# A nanobody against a bacterial ribonuclease P protein

The target was the protein component of ribonuclease P from a Gammaproteobacteria bacterium, part of the enzyme that trims the 5′ ends of precursor tRNAs.

Target sequence: MVAEWSFPRTRKLRKPDEFGRVYRDNQHRVRGQYFTVLAFSRFREVDNNCAGDTIRQSIGVTRLGVVVSKKVSKLAVQRNRIKRLIRESFRHQDFLPKGVDFVVIAKPKASQASNEQLVKELTDLWKKVHRRCATYSSP

The binder was a nanobody of 114 residues, numbered here sequentially along the chain and not by an antibody convention.

Starting sequence: QVQLVESGGGLVQAGGSLRLSCAASGSIGDDLYMGWYRQAPGKQRELVAAIFGFELTEYADSVKGRFTLSRDNAKNTVYLQMNSLKPEDTAVYYCNVNDDRSYWGQGTQVTVSS

Here is the predicted structure of the unmutated complex.
């Protein structure tokens, strides 16, 4: 049994409306040859002073939704291979920001790529999306 | 760059049906959110229905069970089948695609007479 590195249900997007939120309202979209990564930062509004002003705070755990459709491959084994590579790449990203819902979408070309090609691109895309999520403050 | 062309609007009696089409030109990826919004006079534009991924859909509560969204990927076209139309459905219907930016069609008028 895989313990702390497992991909628990609380870290997965499941409901269509959760995916829809990310597709519709993502703040960041990073595209590669084989994948697109969408990022939606979740916030809650909090009154922080007597004047009733509100601010936003990132909340909750970072989650992942994976989209590998039959247009990528009709073979379930191939779709499952790509899904596993996406999930493994996410699990190894120790410094992704908190409170973000990510959706990773495989493109049809991904079915013909090697594991090495897919992992290389996923690593690059995670770096790009992390940088974009981190660039809030003004210099 | 994406251009969107809506068609299929018109005048129909309450209880009738219409089918809207939104054809997209230019480069379109499979990772898009495509949908329909509507705007009645004096009201804000509201989501009607959207399709994302290949088969996931969402609908406004006011149209669930009456409207059906579908996509023809070979034609880069999204369809909205509108059944059991009500006068409250009267609005300009806009096609929307969210890609590198938000793209909107010119809108098509739907008028439902009582």
């Amino acid at each position: 049994m895989v313990a702390e590195w497992s991909f628990p249900r609380t870290r997965k997007l499941r409901k269509p409306d959760e995916f829809g939120r990310v597709y519709r309202d993502n703040q960041h979209r990073v595209r590669g040859q084989y994948f697109t990564v969408l990022a939606f930062s979740r916030f809650r509004e909090v009154d922080n002073n007597c004047a009733g002003d509100t601010i936003r705070q990132s909340i909750g755990v970072t989650r992942l939704g994976v989209v590998v459709s039959k247009k990528v491959s009709k073979l379930a084994v191939q779709r499952n291979r790509i899904k596993r590579l996406i999930r493994e790449s996410f699990r190894h990203q120790d410094f992704l920001p908190k409170g973000v819902d990510f959706v990773v979408i495989a493109k049809p070309k991904a079915s013909q790529a090697s594991n090495e090609q897919l992992v290389k691109e996923l690593t690059d895309l995670w770096k790009k999306v992390h940088r974009r999520c981190a660039t809030y403050s003004s210099p | 760059q994406v251009q969107l062309v809506e068609s299929g609007g018109g005048l129909v009696q309450a209880g009738g049906s219409l089918r809207l089409s939104c054809a997209a030109s230019g480069s379109i990826g499979d990772d898009l959110y495509m949908g329909w919004y509507r705007q009645a006079p004096g009201k804000q534009r509201e989501l009607v229905a959207a399709i994302f991924g290949f088969e996931l859909t969402e609908y406004a509560d006011s149209v669930k069970g009456r409207f059906t969204l579908s996509r023809d990927n070979a034609k880069n076209t999204v369809y909205l089948q509108m059944n059991s139309l009500k006068p409250e459905d009267t609005a300009v219907y806009y096609c929307n695609v969210n890609d590198d930016r938000s793209y909107w069609g010119q809108g098509t008028q739907v008028t439902v007479s009582s």

The site included a helical stretch of the target bearing Phe19, Gly20, Tyr23 and Arg24, and neighbouring strands bearing Arg29, Arg31, Thr36 and Ile105. Lys71 and Lys107 lay in loops. All structures and outcomes described here were computed, and no affinity was measured.

In the starting model, the binder's Tyr33, Phe52 and Leu56 lay against the helix, while its Phe54 rested on the target's Ser69 and Lys71. The binder's Asp31, Glu58 and Asp99 paired with target arginines. Each variant was made from, and compared with, the best design to that point, called the working design.

## 1. N98R

The N98R variant had a greatly increased predicted affinity relative to the starting design. In the binder's CDR3, Asn98 had made a hydrogen bond to the backbone of target Arg24 and another, through its own backbone, to Arg29. Arg98 kept the first, lost the second, lay along Arg24 and bonded to both the backbone and side chain of target Asn26.

Adding a positive charge to an arginine-rich site might seem unpromising. However, arginine has a long reach and several hydrogen-bond donors, which probably let it satisfy acceptors at the end of the helix. This variant became the working design.

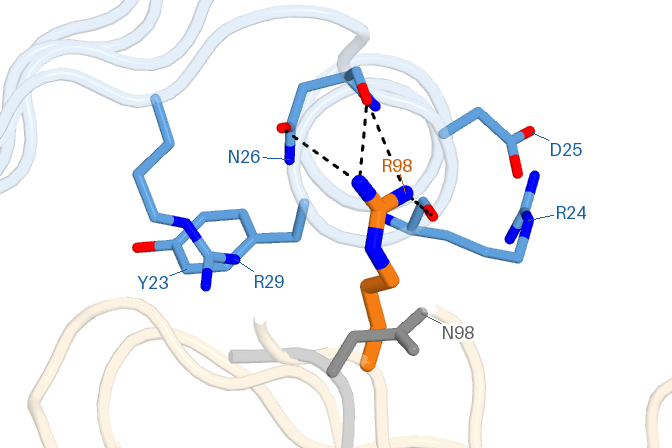
N98R is shown near target Arg24, Asn26 and Arg29, with the old side chain in gray, the new one in orange and target residues in blue. In every panel, a dashed line is a polar contact in that particular model; the text follows the consensus of the predictions, so the two can differ.

## 2. D30S, Y33W and D99T

Modelling D30S, Y33W and D99T together suggested much poorer binding. The binder's Asp30 had only grazed the target, near Lys71 and Ile105. Tyr33 had rested against target Tyr23 and Arg24, hydrogen bonding to the latter, and Asp99 had made a salt bridge with Arg31 and a backbone hydrogen bond to Arg29.

The variant could not be placed reliably on the target, so its contacts were unknown. It removed two negative charges and enlarged an interface ring, but the loss could not be assigned to any one change. None was kept.

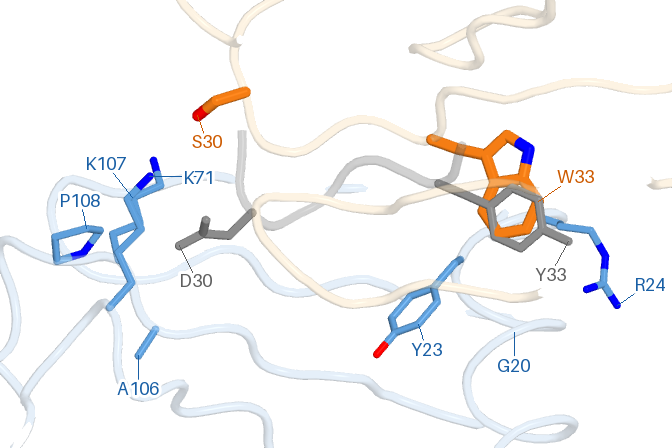
Y33W and D30S are shown with target residues including Tyr23, Arg24, Lys71 and Lys107.

## 3. F52H

Compared with the working design, the F52H variant was predicted to be the weaker binder. Phe52 in CDR2 covered the target's Phe19, Gly20 and Tyr23, and histidine touched the same three residues.

A glycine between aromatic residues leaves a shallow, nonpolar hollow on a helix. The smaller, more polar histidine ring probably filled it less well and cost more to remove from water. Phe52 was retained.

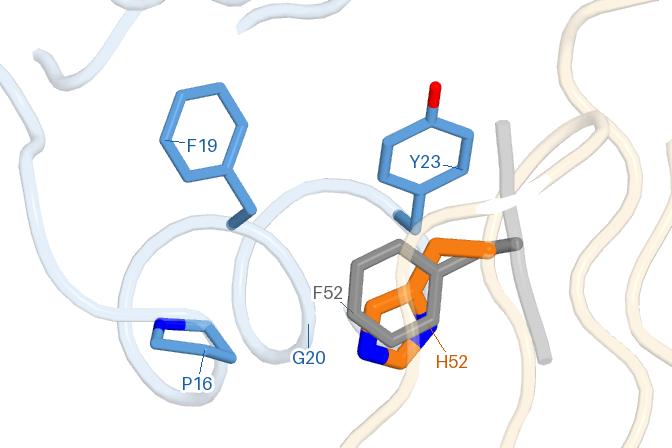
F52H is shown beside target Phe19, Gly20 and Tyr23.

## 4. L32T, E55D and D99T

Once L32T, E55D and D99T were made, the binder was expected to grip the target more tightly. At binder position 32, leucine had brushed target Tyr23 and Arg29, whereas threonine brushed only Tyr23. Neither acid at position 55 made a steady contact. Thr99 kept the backbone hydrogen bond to target Arg29 but gave up the salt bridge with Arg31.

Elsewhere, the binder's Asp31 settled against Arg29 and its framework residue Tyr37 bonded to Arg24, while Leu56 left Phe19. The salt bridge from position 99 was evidently dispensable in this combination, although the source of the gain could not be singled out. All three changes entered the working design.

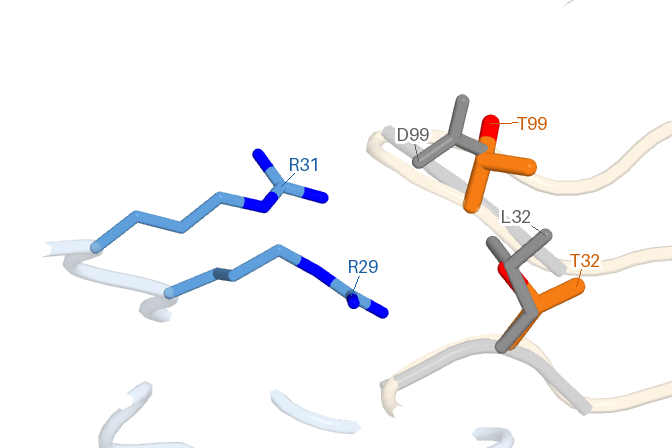
D99T and L32T are shown with target Arg29 and Arg31.

## 5. Y33W

The binder bearing Y33W alone was predicted to engage the target less tightly than the working design. Both rings lay against the target's Gly20, Tyr23 and Arg24, but tryptophan lacked the tyrosine's hydrogen bond to Arg24. The bond from binder Tyr37 to Arg24 and the packing of Asp31 against Arg29 also disappeared, while Leu56 returned to Phe19.

Tyrosine's ring size and hydroxyl seemed to suit this spot better than the bulkier indole, and Tyr33 stayed. This change may also have contributed to the loss in variant 2.

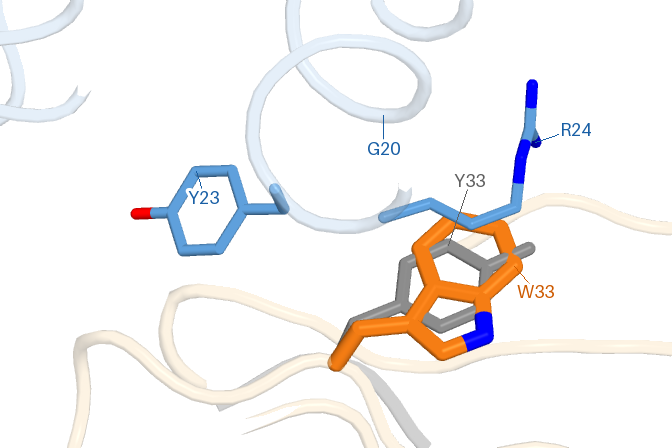
Y33W is shown against target Gly20, Tyr23 and Arg24.

## 6. N96S

The N96S variant had a predicted affinity that roughly matched the working design. Asn96, at the base of CDR3, had only skimmed target Arg24, and serine made no steady contact. The binder's Asp30 gained a salt bridge with target Lys71, while the Tyr37 bond to Arg24 and the Asp31 packing against Arg29 were lost.

A small, neutral replacement thus appeared tolerable at this peripheral position. With no advantage predicted, Asn96 remained.

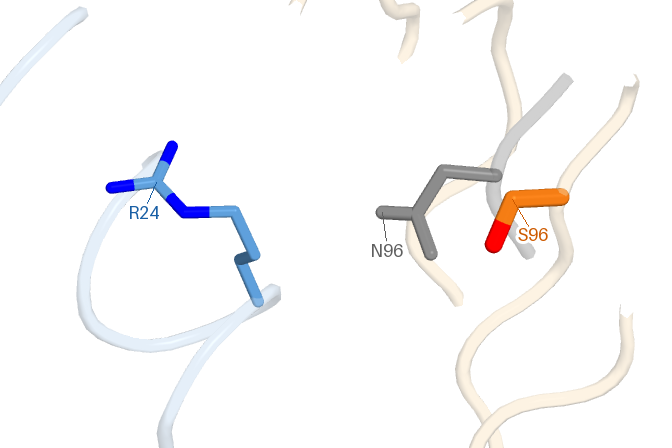
N96S is shown near target Arg24.

## 7. G53L

Calculations on G53L suggested far poorer binding. Gly53 in CDR2 had made only a slight contact with target Tyr23, and the leucine variant gave no dependable model of the complex.

Glycine fits where there is no room for a side chain and permits backbone angles that other residues resist. Either property could have mattered between the binder's Phe52 and Phe54, which both met the target. The glycine was kept.

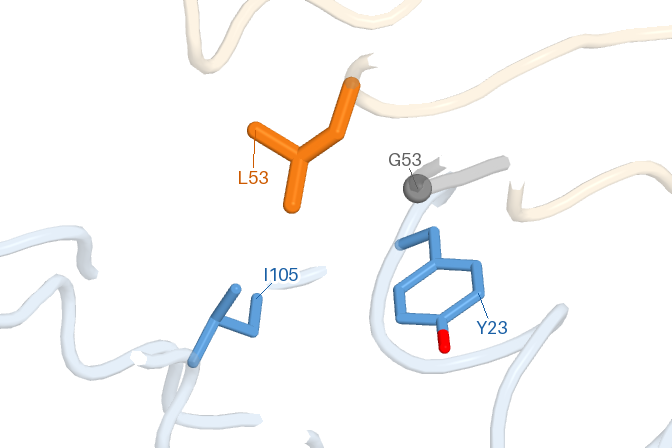
G53L is shown with target Tyr23 and Ile105.

## 8. R98N

Against the working design, the R98N reversion was predicted to be the weaker binder. Asparagine retained the hydrogen bond to the backbone of target Arg24, but lost the packing along that residue and both bonds to Asn26. The binder's Asp100 also lost a salt bridge with target Arg29, and Asp31 no longer lay against that arginine.

The reversion removed a close approach of like charges between binder Arg98 and target Arg29. The bonds made by Arg98 apparently outweighed that repulsion, in agreement with variant 1, and it was retained.

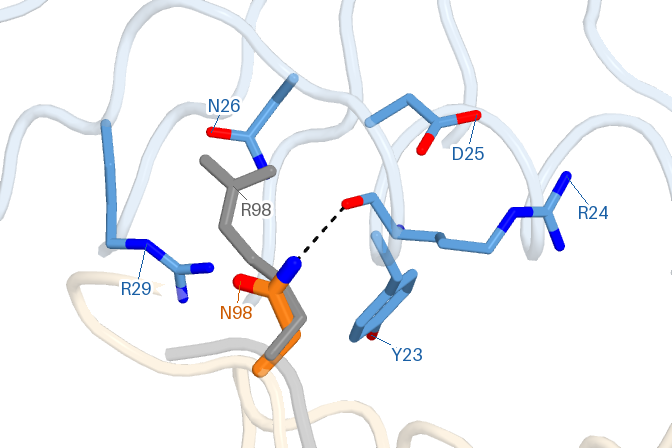
R98N is shown near target Arg24, Asn26 and Arg29.

## 9. N96E

With N96E in place, the binder was expected to hold the target more loosely. Glutamate might have paired with target Arg24, which Asn96 skimmed, but it made no steady contact. Instead, the binder's Arg98 exchanged its bonds to target Asn26 for a salt bridge with Asp25, and Tyr37 lost its bond to Arg24.

The Tyr37 bond had also vanished with serine at little apparent cost, so the unpaired charge or the rearrangement of Arg98 was the likelier cause. The change was not adopted.

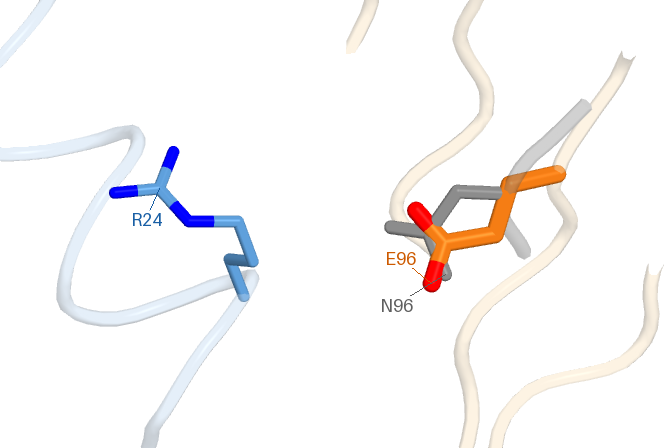
N96E is shown with target Arg24.

## 10. T32L

The binder bearing the T32L reversion was predicted to engage the target less tightly. Both side chains merely brushed target Tyr23, and the differences lay elsewhere. The binder lost hydrogen bonds from the Asp31 backbone to Arg29, from Tyr37 to Arg24 and from Arg98 to the Asn26 backbone, although Leu56 regained Phe19.

This reversion isolated one change from variant 4 and supported a contribution from Thr32, which stayed. Threonine probably acted indirectly, by helping CDR1 position its neighbours.

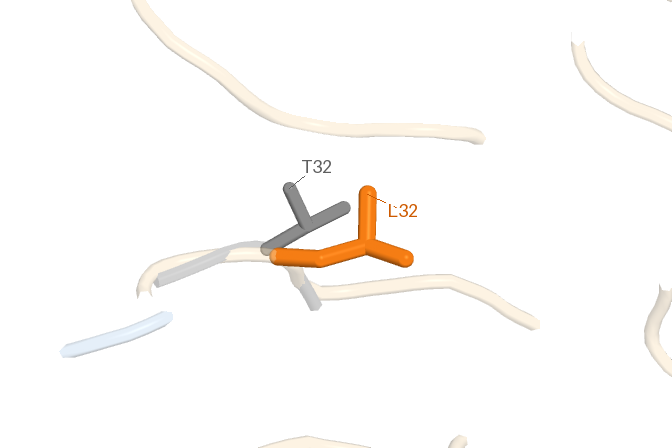
T32L is shown with no target residue close enough to be drawn.

## 11. D31N

The D31N variant had a sharply decreased predicted affinity. Asp31 in CDR1 had formed salt bridges with target Arg29 and Arg31, lain against Arg29 and Thr36, and bonded to Arg29 through its backbone. With asparagine, no trustworthy placement emerged.

Asparagine is almost the same size and shape as aspartate but has no charge. The result therefore pointed to the carboxylate as an anchor for the two arginines, and Asp31 was kept.

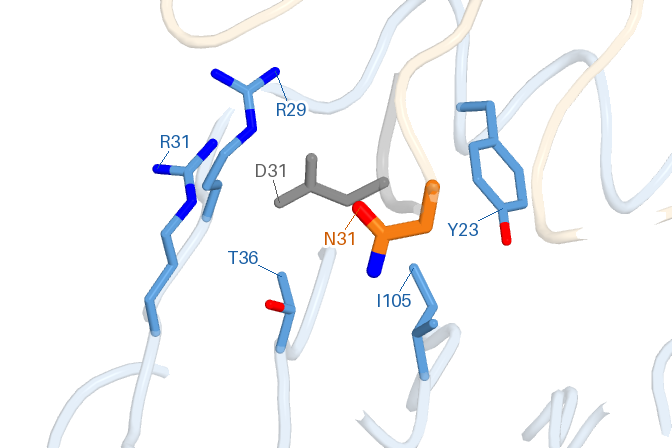
D31N is shown among target residues including Arg29, Arg31 and Thr36.

## 12. D30M, G53I and T57W

Modelling D30M, G53I and T57W together suggested much poorer binding. All three original residues had touched the target lightly: Asp30 around Ile105 and Lys107, Gly53 at Tyr23, and Thr57 at Pro16. The variant's position on the target was too uncertain to give new contacts.

Each change introduced a larger, hydrophobic side chain. Replacing Gly53 was a plausible culprit, given variant 7, but the other two could not be cleared. All were discarded.

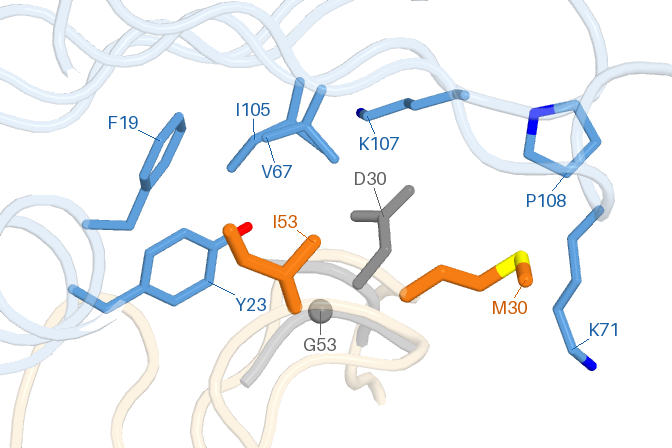
D30M and G53I are shown with target residues including Tyr23, Ile105 and Lys107.

## 13. Y33D

Compared with the working design, the Y33D variant was predicted to be a far weaker binder. Tyr33 had covered target Gly20, Tyr23 and Arg24 and hydrogen bonded to Arg24. The aspartate variant did not yield a reliable complex.

Although an acid could in principle pair with Arg24, aspartate is too short and polar to replace the ring's surface. Together with the milder loss from tryptophan, this suggested a need for an aromatic residue of suitable size. Tyr33 remained.

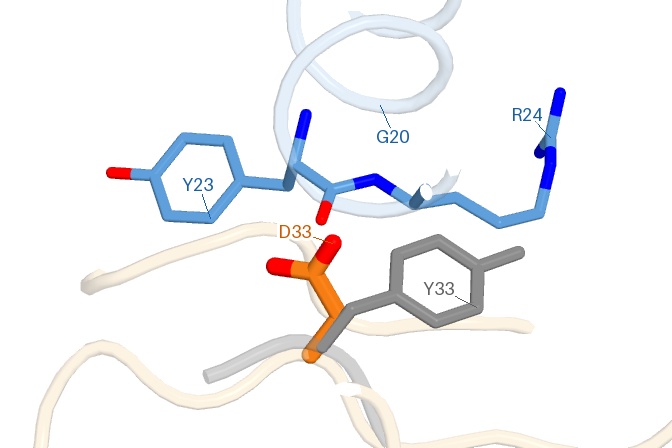
Y33D is shown with target Gly20, Tyr23 and Arg24, the variant having been laid onto the earlier design's pose.

## 14. F52V

Once F52V was made, the binder was expected to grip the target more loosely. Valine still touched target Phe19, Gly20 and Tyr23, and the binder's Leu56 gained a contact with Phe19.

Valine was nonpolar but not a ring, whereas histidine had been a ring but polar. That both fell short suggested that this patch favoured a broad, flat and hydrophobic face, so Phe52 stayed.

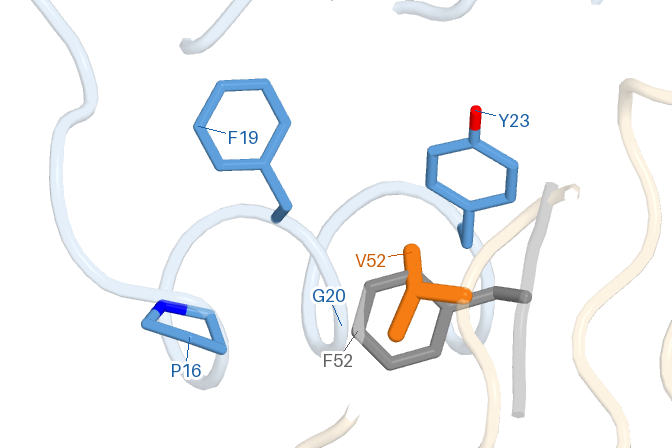
F52V is shown beside target Phe19, Gly20 and Tyr23.

## 15. M34V

The binder bearing M34V was predicted to engage the target more tightly than the working design. Neither residue at this CDR1 position made a steady target contact, and the only difference elsewhere was that binder Asp31 no longer lay against target Arg29.

The contacts did not explain the gain. This position usually faces into the nanobody core, so valine may have altered the support beneath CDR1. The variant became the working design.

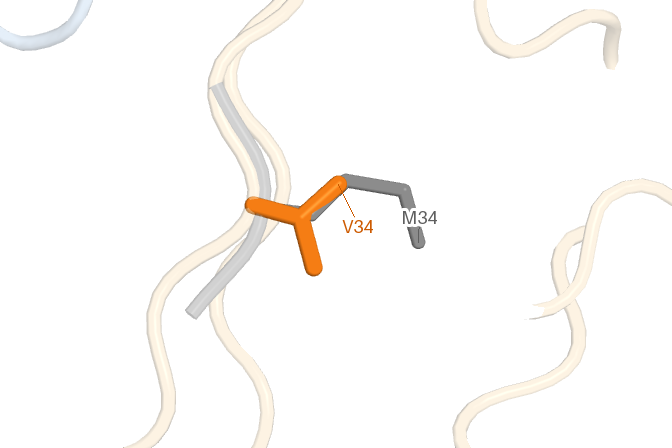
M34V is shown without target residues, none being close enough to be drawn.

## 16. D31N with Val34 present

D31N, now made in the Val34 design, again greatly decreased the predicted affinity. This time the contacts could be read. Asn31 kept the backbone hydrogen bond to target Arg29 but lost the salt bridges with Arg29 and Arg31, along with the hydrogen bond and packing at Thr36.

The binder's Arg98 also lost its bond to the Asn26 side chain, and Glu58 moved from target Asp17 to a salt bridge with Arg24. That bridge and new contacts from Tyr33 and Leu56 did not compensate. The result strengthened the case for a negative charge at position 31, and the aspartate was retained.

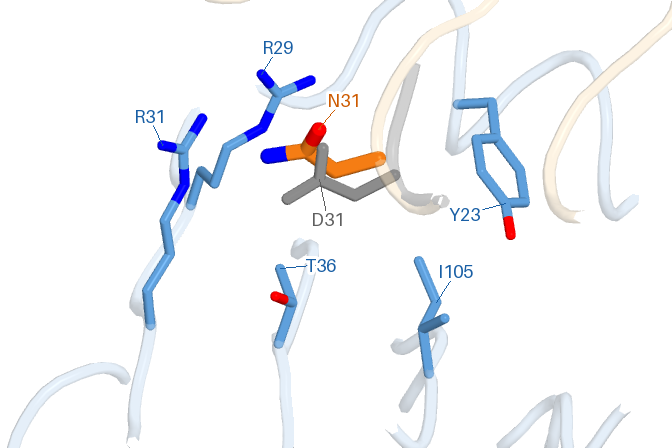
D31N in the Val34 design is shown near target Arg29, Arg31 and Thr36.

## 17. D100H

Calculations on D100H suggested far poorer binding. Asp100 in CDR3 had formed salt bridges with target Arg29 and Arg31, whereas histidine only grazed Arg29. The binder's Arg98 also turned from target Asn26 to Asp25, as in variant 9, and Leu56 lost contact with Val67.

Largely uncharged at neutral pH, histidine probably could not replace this second acidic partner for the arginine pair. Asp100 was kept.

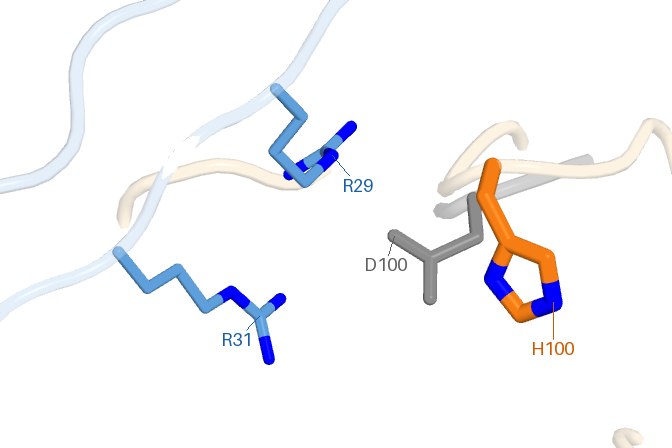
D100H is shown with target Arg29 and Arg31.

## The final design and what the target favoured

The best design overall was variant 15, which carried L32T, M34V, E55D, N98R and D99T. Its interface was modelled with confidence, and its predicted binding was far better than that of the starting design.

Final sequence: QVQLVESGGGLVQAGGSLRLSCAASGSIGDDTYVGWYRQAPGKQRELVAAIFGFDLTEYADSVKGRFTLSRDNAKNTVYLQMNSLKPEDTAVYYCNVRTDRSYWGQGTQVTVSS

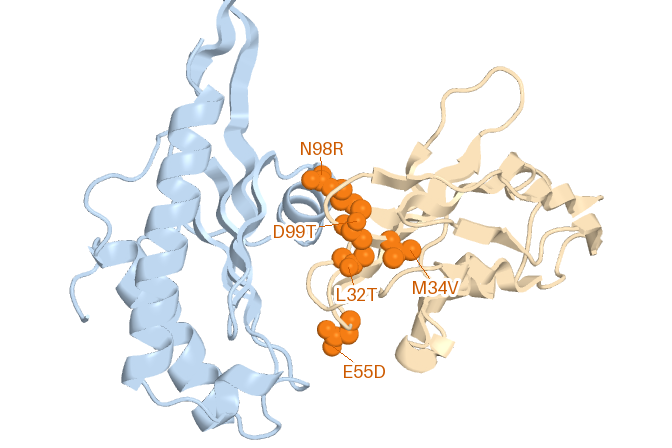
The whole final complex is shown with the target in pale blue, the binder in pale orange and the side chains that differ from the start as orange spheres.

The predictions favoured acids at binder positions 31 and 100, facing target Arg29 and Arg31, and an arginine at 98 long enough to bond to the Arg24 backbone and to Asn26. Over the helix they favoured tyrosine at 33 and phenylalanine at 52, with glycine beside it at 53. Thr32 and Val34 appeared to help indirectly. The backbone of Thr99 bonded to target Arg29 without needing an acidic side chain, and Phe54 rested on Ser69 and Lys71, though it was never varied.

The predictions argued against neutralising Asp31 or Asp100, shortening Arg98 to asparagine, replacing either ring on the helix with the residues tried, or adding bulk at position 53. They also gave no support to adding acids simply because the site was basic: those placed near target Arg24, at binder positions 33 and 96, both lowered predicted binding.